Client: My target is dihydromonapterin reductase from Pseudomonas: MALYGDFSCETGIMAFIDLLKTQTSSLRAVVHNASEWLAETPGEEADNFTRMFSVHMLAPYLINLHCEQLLTASEVADIVHISDDVTRKGSSKHIAYCATKAGLESLTLSFAARFAPLVKVNGIAPALLMFQPKDDAAYRANALAKSALGIEPGAEVIYQSLRYLLDSTYVTGTTLTVNGGRHVK

The starting nanobody is: QVQLQESGGGLVQAGGSLRLSCAASGGTSSINQMAWFRQAPGKAREFAAGIIVAFGFTDYEDSVKGRFTISRDNAKNTMYLQMNSLKPEDTAVYYCAATSIGIIFNFGDGGLFNYWGKGTQVTVSS

In silico complex, binder last:
Amino acid sequence: MALYGDFSCETGIMAFIDLLKTQTSSLRAVVHNASEWLAETPGEEADNFTRMFSVHMLAPYLINLHCEQLLTASEVADIVHISDDVTRKGSSKHIAYCATKAGLESLTLSFAARFAPLVKVNGIAPALLMFQPKDDAAYRANALAKSALGIEPGAEVIYQSLRYLLDSTYVTGTTLTVNGGRHVK
Amino acid sequence: QVQLQESGGGLVQAGGSLRLSCAASGGTSSINQMAWFRQAPGKAREFAAGIIVAFGFTDYEDSVKGRFTISRDNAKNTMYLQMNSLKPEDTAVYYCAATSIGIIFNFGDGGLFNYWGKGTQVTVSS
């Protein structure tokens, strides 16, 4: 029996939470990495916003609230929200996406305050991680030029950030920017 | 649906090495976490090593930390466990496990893993 969740609506989120509670009595960590990247498509603007609100904000919100006891049953527990570096400057092409990812970063602050001292709550805001095969040389060169470090870092940099957050005993309520210095260039 | 097949077990002398493989087939694109569990005779099954597919994040049970290395080849949908400096206490049936949970990283809880292999025997002689 597979444990799945449809995070695009409240009903799907609550069904996931109920099923999760039947499968375990404790949680060491929750990492909210579910993401959709939808643009302001004519005729779909409100639906896209509502969908991204549910996936990026409502699902983490409800999961965190209803799984608090599972987290506190562990000796050490963490929540980590995966947001996006793009929220720092915004985007003319993905307005709703940036709003919902910024809202997710706000949840980091509020849940860190609420769940202290038993559960640490932090975030990671990545930028470029990996190119897709379809990305040509010109696109790759332009993307690399946007950061101070100028490299394609791979998913390893998220692993390094996540390990640091999980291992730390004194970091809560912060979002780590993992963007190769894009914000200072 | 998802099927897991372990291989690479066997008999080895203390101090030796083995490499276990876990080949995944079926609807493997939904797999987010994989792990190795082990069960020694007369004992409960316990977590040994785990990996999060998307990030390559790894975690280990304390008694194997530094000796075991988990890795994954995404192109082959195959997870590996390199076991070095083996001790008689490492003797167990080793199980590959996988789950499609995309938001929960709780390696030590076997209840969160929905797919299991049949296991491969590792025997370490003194």

How does it sit?

Consultant: Its CDR2 lays Phe55 against target Asn33 and Ile158, and Phe57 along a target helix at Tyr159, Leu162, Arg163 and Leu166. In CDR3, Ile101 and Ile103 meet target Phe16, while Asn106 lies against target Leu27 and Arg28. Numbering is sequential along each chain. All structures and binding effects here are predictions, not experimental measurements.

Client: What do the binder mutations p.Phe57Val and p.Ser100Tyr do?

Consultant: They are predicted to destabilize the complex. The variant has no reliable placement, but valine probably covers less of the target helix than Phe57 does.

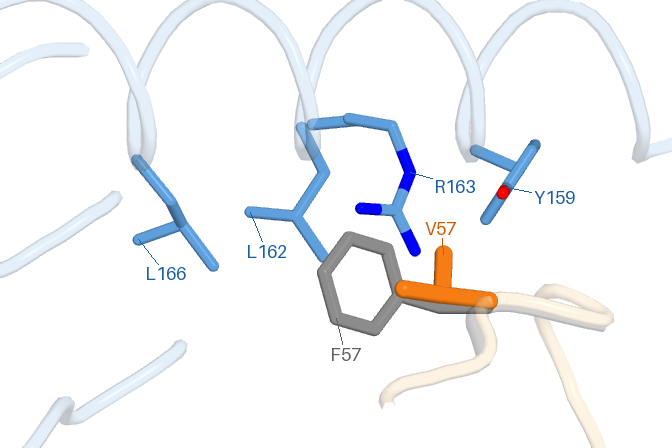
Binder p.Phe57Val overlaid on the earlier pose, with the old side chain gray, the new orange, and target Tyr159, Leu162, Arg163 and Leu166 blue. Only one of the repeated predictions is pictured each time, with dashes for its possible hydrogen bonds; some don't hold up in repeat predictions, and the text doesn't count them.

Client: And p.Ser100Val with p.Ile104Val?

Consultant: The modelled interaction gets stronger, making this the working design. Both CDR3 positions go from grazing the target to packing against it: Val100 on target Ala2 and Leu3, Val104 on target Leu20, Leu27 and Val30. Binder Phe105 also gains a backbone hydrogen bond to target Arg28. Better nonpolar fit at either position could contribute.

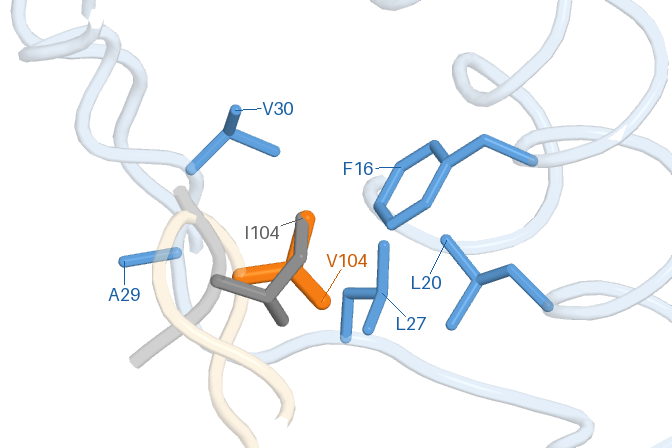
Binder p.Ile104Val near target Leu20, Leu27 and Val30.

Client: What about p.Phe55Ile, p.Phe57Leu and p.Asp109Gly?

Consultant: That variant is computed to be strongly unfavorable, and its position is uncertain. It removes both CDR2 rings and the side chain that hydrogen-bonds to target Thr24, any of which might matter.

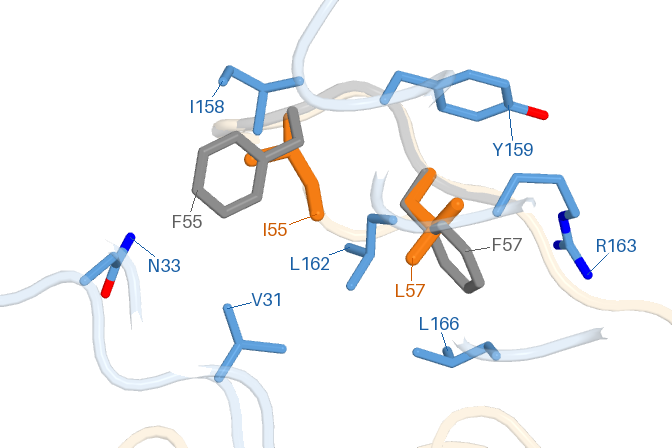
Binder p.Phe55Ile and p.Phe57Leu overlaid on the earlier pose, near target Ile158, Tyr159 and Leu162.

Client: How does p.Phe105Ile with p.Asp109Asn fare?

Consultant: The modelled interaction gets weaker. Ile105 keeps the backbone bonds to target Arg28 and Ala29 but loses the ring's packing on target Arg28 and Leu166. Asn109 still bonds to target Thr24, so shorter reach at 105 or lost charge at 109 may be responsible.

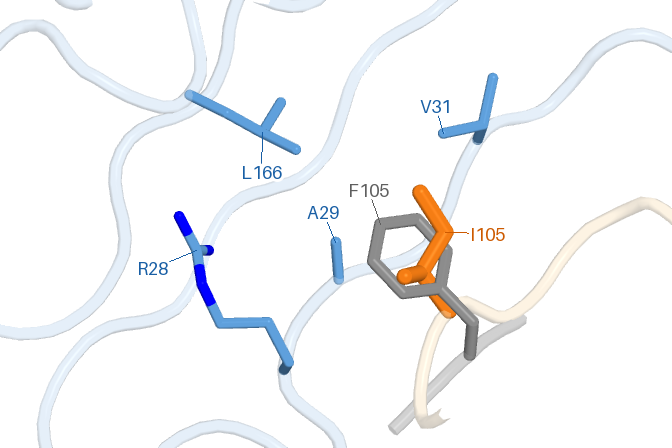
Binder p.Phe105Ile near target Arg28, Ala29 and Leu166.

Client: Suppose p.Phe105Ile and p.Asp109Asn come with p.Asn114Gln?

Consultant: This is also predicted to destabilize the complex relative to the working design. Gln114 gains a hydrogen bond to target Tyr4, but Ile105 holds only target Ala29.

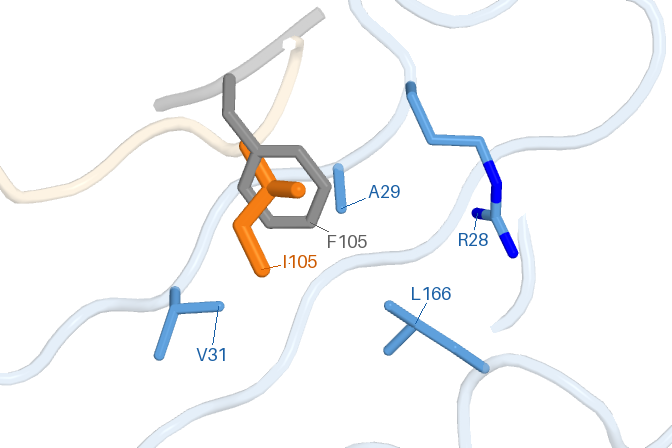
Binder p.Phe105Ile beside target Ala29 and Val31.

Client: What happens with p.Ile103Leu and p.Asn106Asp?

Consultant: The modelled interaction gets much weaker, and no dependable arrangement emerges. In the working design, Asn106 hydrogen-bonds to target Ser26 and rests against target Leu27 and Arg28. A charge there may be costly to shield from water.

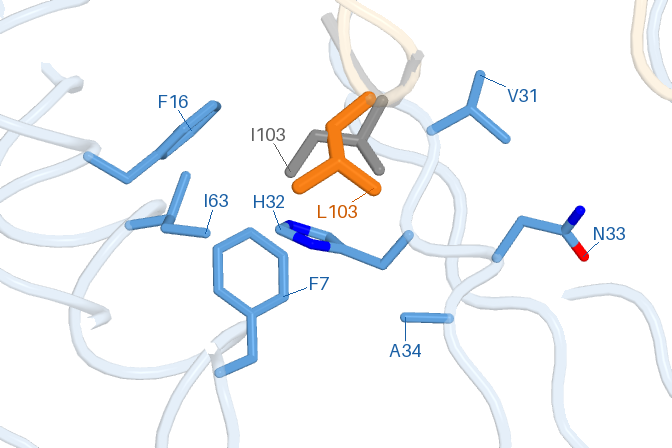
Binder p.Ile103Leu near target Phe7, Phe16 and Val31.

Client: And p.Gly102Pro with p.Ile103Leu?

Consultant: This pair is predicted to stabilize the complex and joins the working design. Pro102 adds packing on target Phe16 and may stiffen CDR3. Leu103 preserves isoleucine's contacts with target Phe7, Phe16 and Val31, which points to Asp106 as the previous variant's likelier problem.

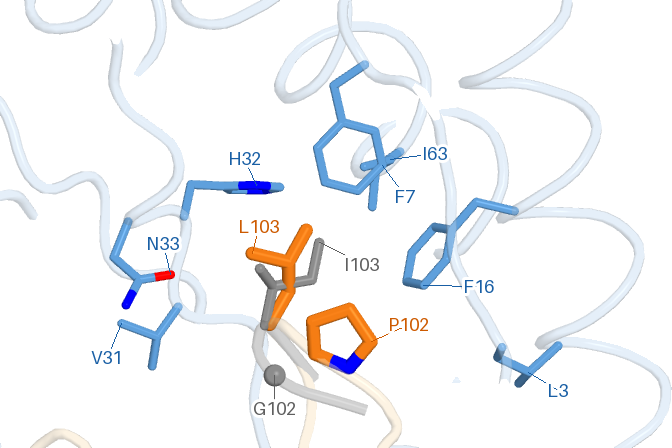
Binder p.Gly102Pro and p.Ile103Leu near target Phe7 and Phe16.

Client: What of p.Thr58His, p.Phe105Arg and p.Leu112Glu?

Consultant: Together they are computed to be highly unfavorable. Without a trustworthy structure the cause is unclear, though charges replace two hydrophobic residues that pack on the target, Phe105 and Leu112.

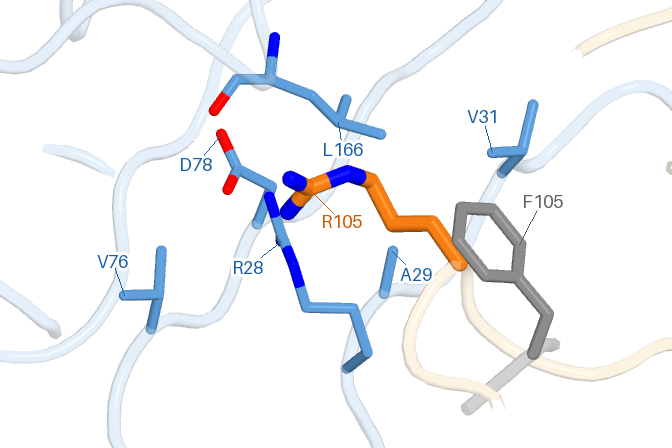
Binder p.Phe105Arg overlaid on the earlier pose, near target Arg28, Ala29 and Leu166.

Client: How about p.Phe105Ile with p.Asn114Gln?

Consultant: The modelled interaction is essentially unchanged, so the working design stays. Ile105 gives up target Leu166 while Gln114 bonds to target Tyr4, and these effects may offset each other.

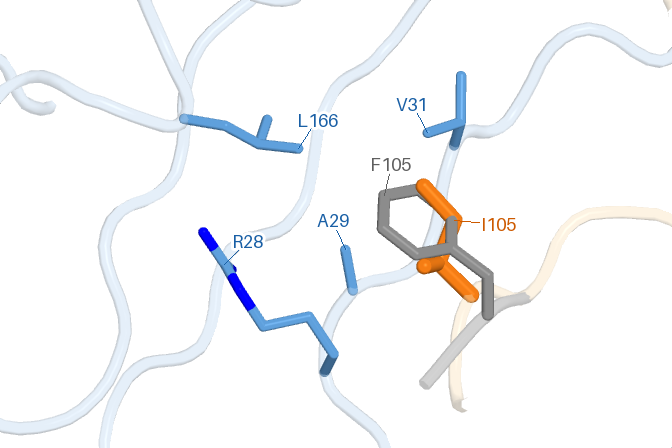
Binder p.Phe105Ile with target Arg28, Ala29, Val31 and Leu166.

Client: And p.Asn106Asp with p.Asn114Gln?

Consultant: They are predicted to destabilize the complex. Asp106 bonds to the backbone of target Arg28 but loses asparagine's packing, and Gln114 only skims the surface. The nanobody shifts, and its Phe57 loses target Leu162, Arg163 and Leu166, plausibly a costly trade.

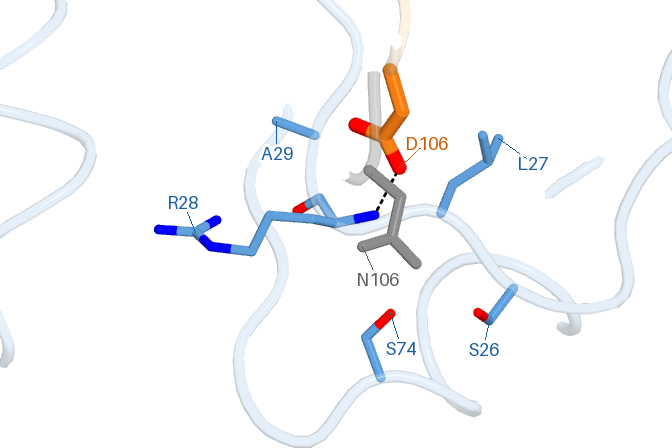
Binder p.Asn106Asp near target Ser26, Leu27 and Arg28.

Client: What do p.Gly56Glu, p.Phe105Leu and p.Tyr115Glu give?

Consultant: A weaker modelled interaction. Glu56 reaches target Ala155, Leu105 moves onto target Val30, and Glu115 finds no lasting partner. The binder repositions, and position 105 loses its backbone bonds to target Arg28 and Ala29, which may outweigh the gains.

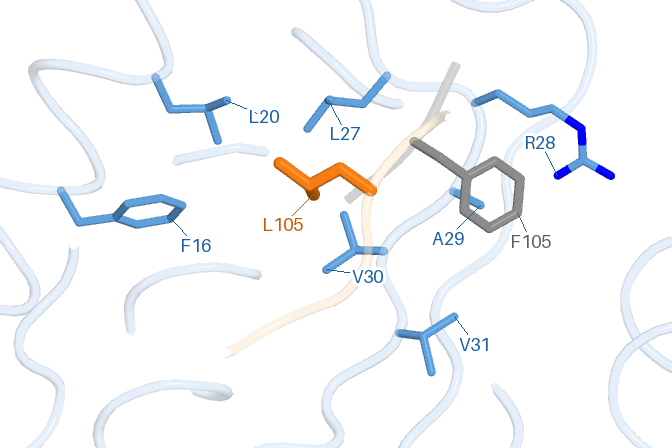
Binder p.Phe105Leu near target Arg28, Ala29 and Val30.

Client: What about p.Phe57Ser with p.Val104Leu?

Consultant: This is predicted to destabilize the complex greatly, leaving the binding geometry unresolved. Small, polar serine is unlikely to replace the ring on the target helix, and leucine may crowd the spot Val104 occupies.

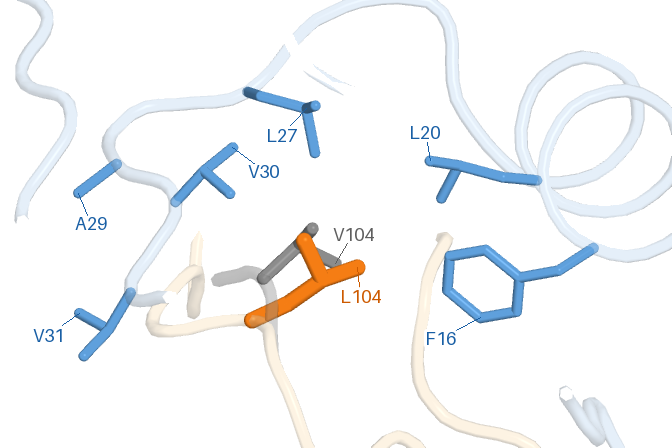
Binder p.Val104Leu near target Leu20, Leu27 and Val30.

Client: And p.Thr58Asp, p.Val104Ile and p.Asn106Leu?

Consultant: The modelled interaction gets much stronger, and all three enter the working design. Asp58 keeps the backbone hydrogen bond to target Arg163 and adds a bond to target Tyr159. Ile104, the starting residue restored, now pairs backbones with target Val31. Leu106 does likewise with target Ala29 and takes over Phe105's packing on target Arg28, Ala29 and Leu166. CDR3 seems to slide along the target strand, although no single mutation can be credited.

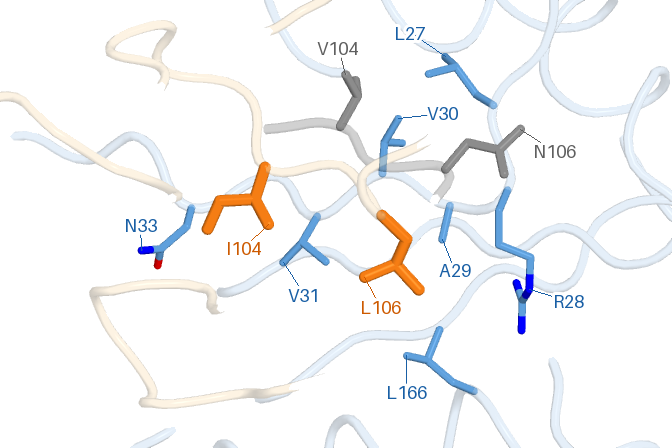
Binder p.Val104Ile and p.Asn106Leu near target Ala29, Val31 and Leu166.

Client: How do p.Gly56Pro, p.Phe105Gln and p.Leu106Phe fare?

Consultant: They are computed to be very unfavorable, and the variant cannot be placed reliably. Gly56 and Phe105 make little contact in the working design, but proline could distort CDR2, and phenylalanine may not fit Leu106's site.

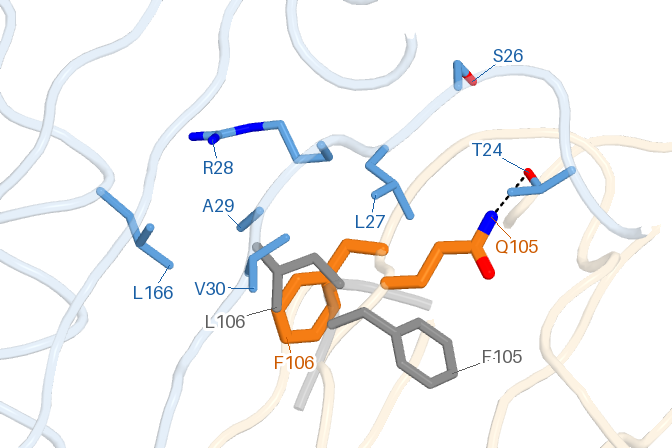
Binder p.Leu106Phe and p.Phe105Gln near target Arg28, Ala29 and Leu166.

Client: What about p.Asp58Tyr with p.Gly111Pro?

Consultant: The modelled interaction gets far weaker. Tyr58 loses the hydrogen bonds to target Tyr159 and Arg163, suggesting that a small polar residue suits this spot. Pro111, like glycine, merely brushes target Gln23, though it could strain the loop.

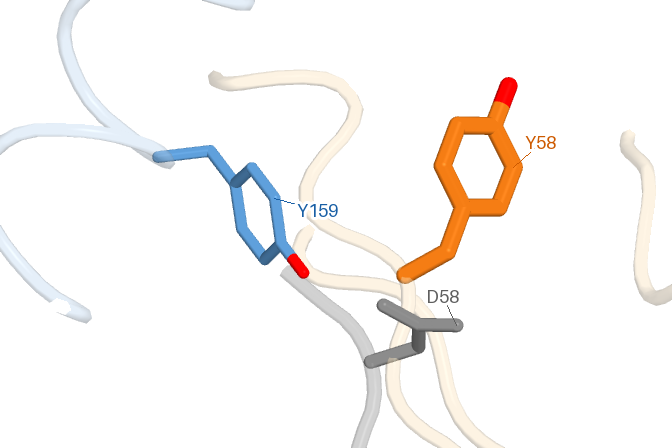
Binder p.Asp58Tyr beside target Tyr159.

Client: And p.Leu103Val with p.Phe105Tyr?

Consultant: That pair is predicted to destabilize the complex markedly. Leu103 reaches target Phe16, Val30, His32 and Ile63, whereas the shorter valine meets only target Phe7, probably leaving space unfilled. Tyr105's new packing on target Leu27 apparently cannot compensate.

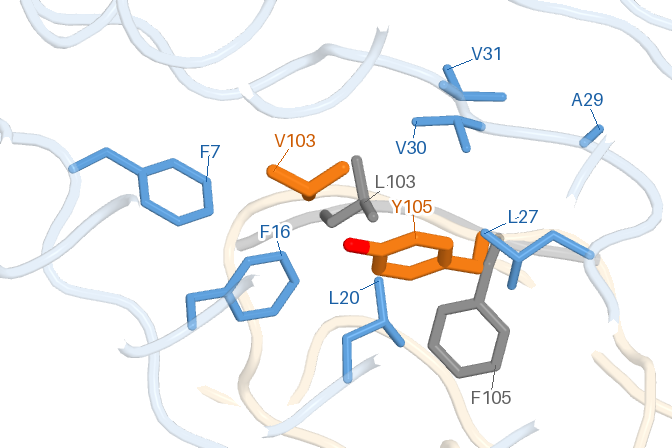
Binder p.Leu103Val and p.Phe105Tyr near target Phe7, Phe16 and Leu27.

Client: What happens with p.Pro102Ser and p.Phe105Leu?

Consultant: The variant is computed to be strongly unfavorable. Ser102 loses proline's packing on target Gly5 and Phe7, while Leu105 gains target Leu20, Leu27 and Val30. The salt bridge to target Arg163 passes from binder Asp59 to Asp58. These exchanges hardly explain so large an effect, but a looser loop might.

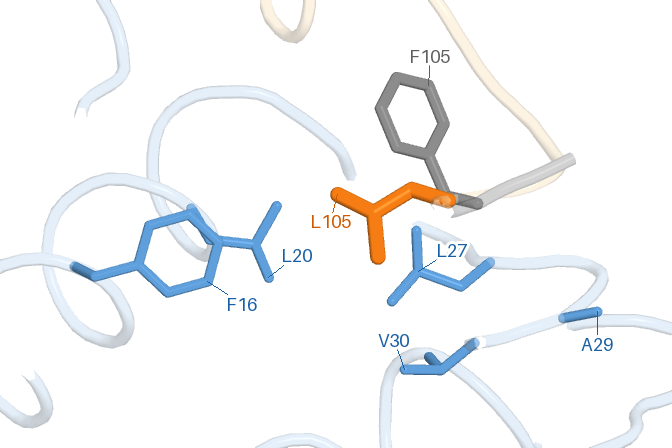
Binder p.Phe105Leu near target Leu20, Leu27 and Val30.

Client: Which design is best overall?

Consultant: The one carrying p.Thr58Asp, p.Ser100Val, p.Gly102Pro, p.Ile103Leu and p.Asn106Leu. Its interface is confidently modelled, with a predicted interaction much stronger than the starting design's: QVQLQESGGGLVQAGGSLRLSCAASGGTSSINQMAWFRQAPGKAREFAAGIIVAFGFDDYEDSVKGRFTISRDNAKNTMYLQMNSLKPEDTAVYYCAATVIPLIFLFGDGGLFNYWGKGTQVTVSS

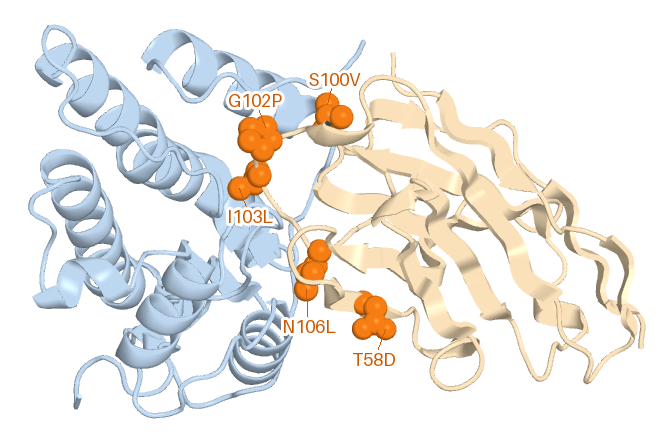
The final complex, with the target pale blue, the binder pale orange and side chains that differ from the start as orange spheres.

Client: So what does this target want from a binder?

Consultant: In CDR2, the predictions favor aromatic Phe55 and Phe57 against the target helix spanning Ile158 to Leu166. Beside them, acidic Asp58 hydrogen-bonds to target Tyr159, and Asp59 forms a salt bridge with target Arg163.

In CDR3, they favor a hydrophobic stretch: Ile101 and rigid Pro102 near the target's N-terminus, Leu103 reaching target Phe16 and Ile63, and aliphatic Ile104 and Leu106 pairing with the target strand at Val31 and Ala29. Binder Leu112 adds packing on target Leu3, Leu20 and Thr24.

They disfavor variants with smaller residues at binder position 57, bulky rings at 58, serine at 102, valine at 103, or aspartate or phenylalanine at 106, and no variant replacing Phe105 comes out ahead. Because the mutations come in groups, each of these preferences remains an inference.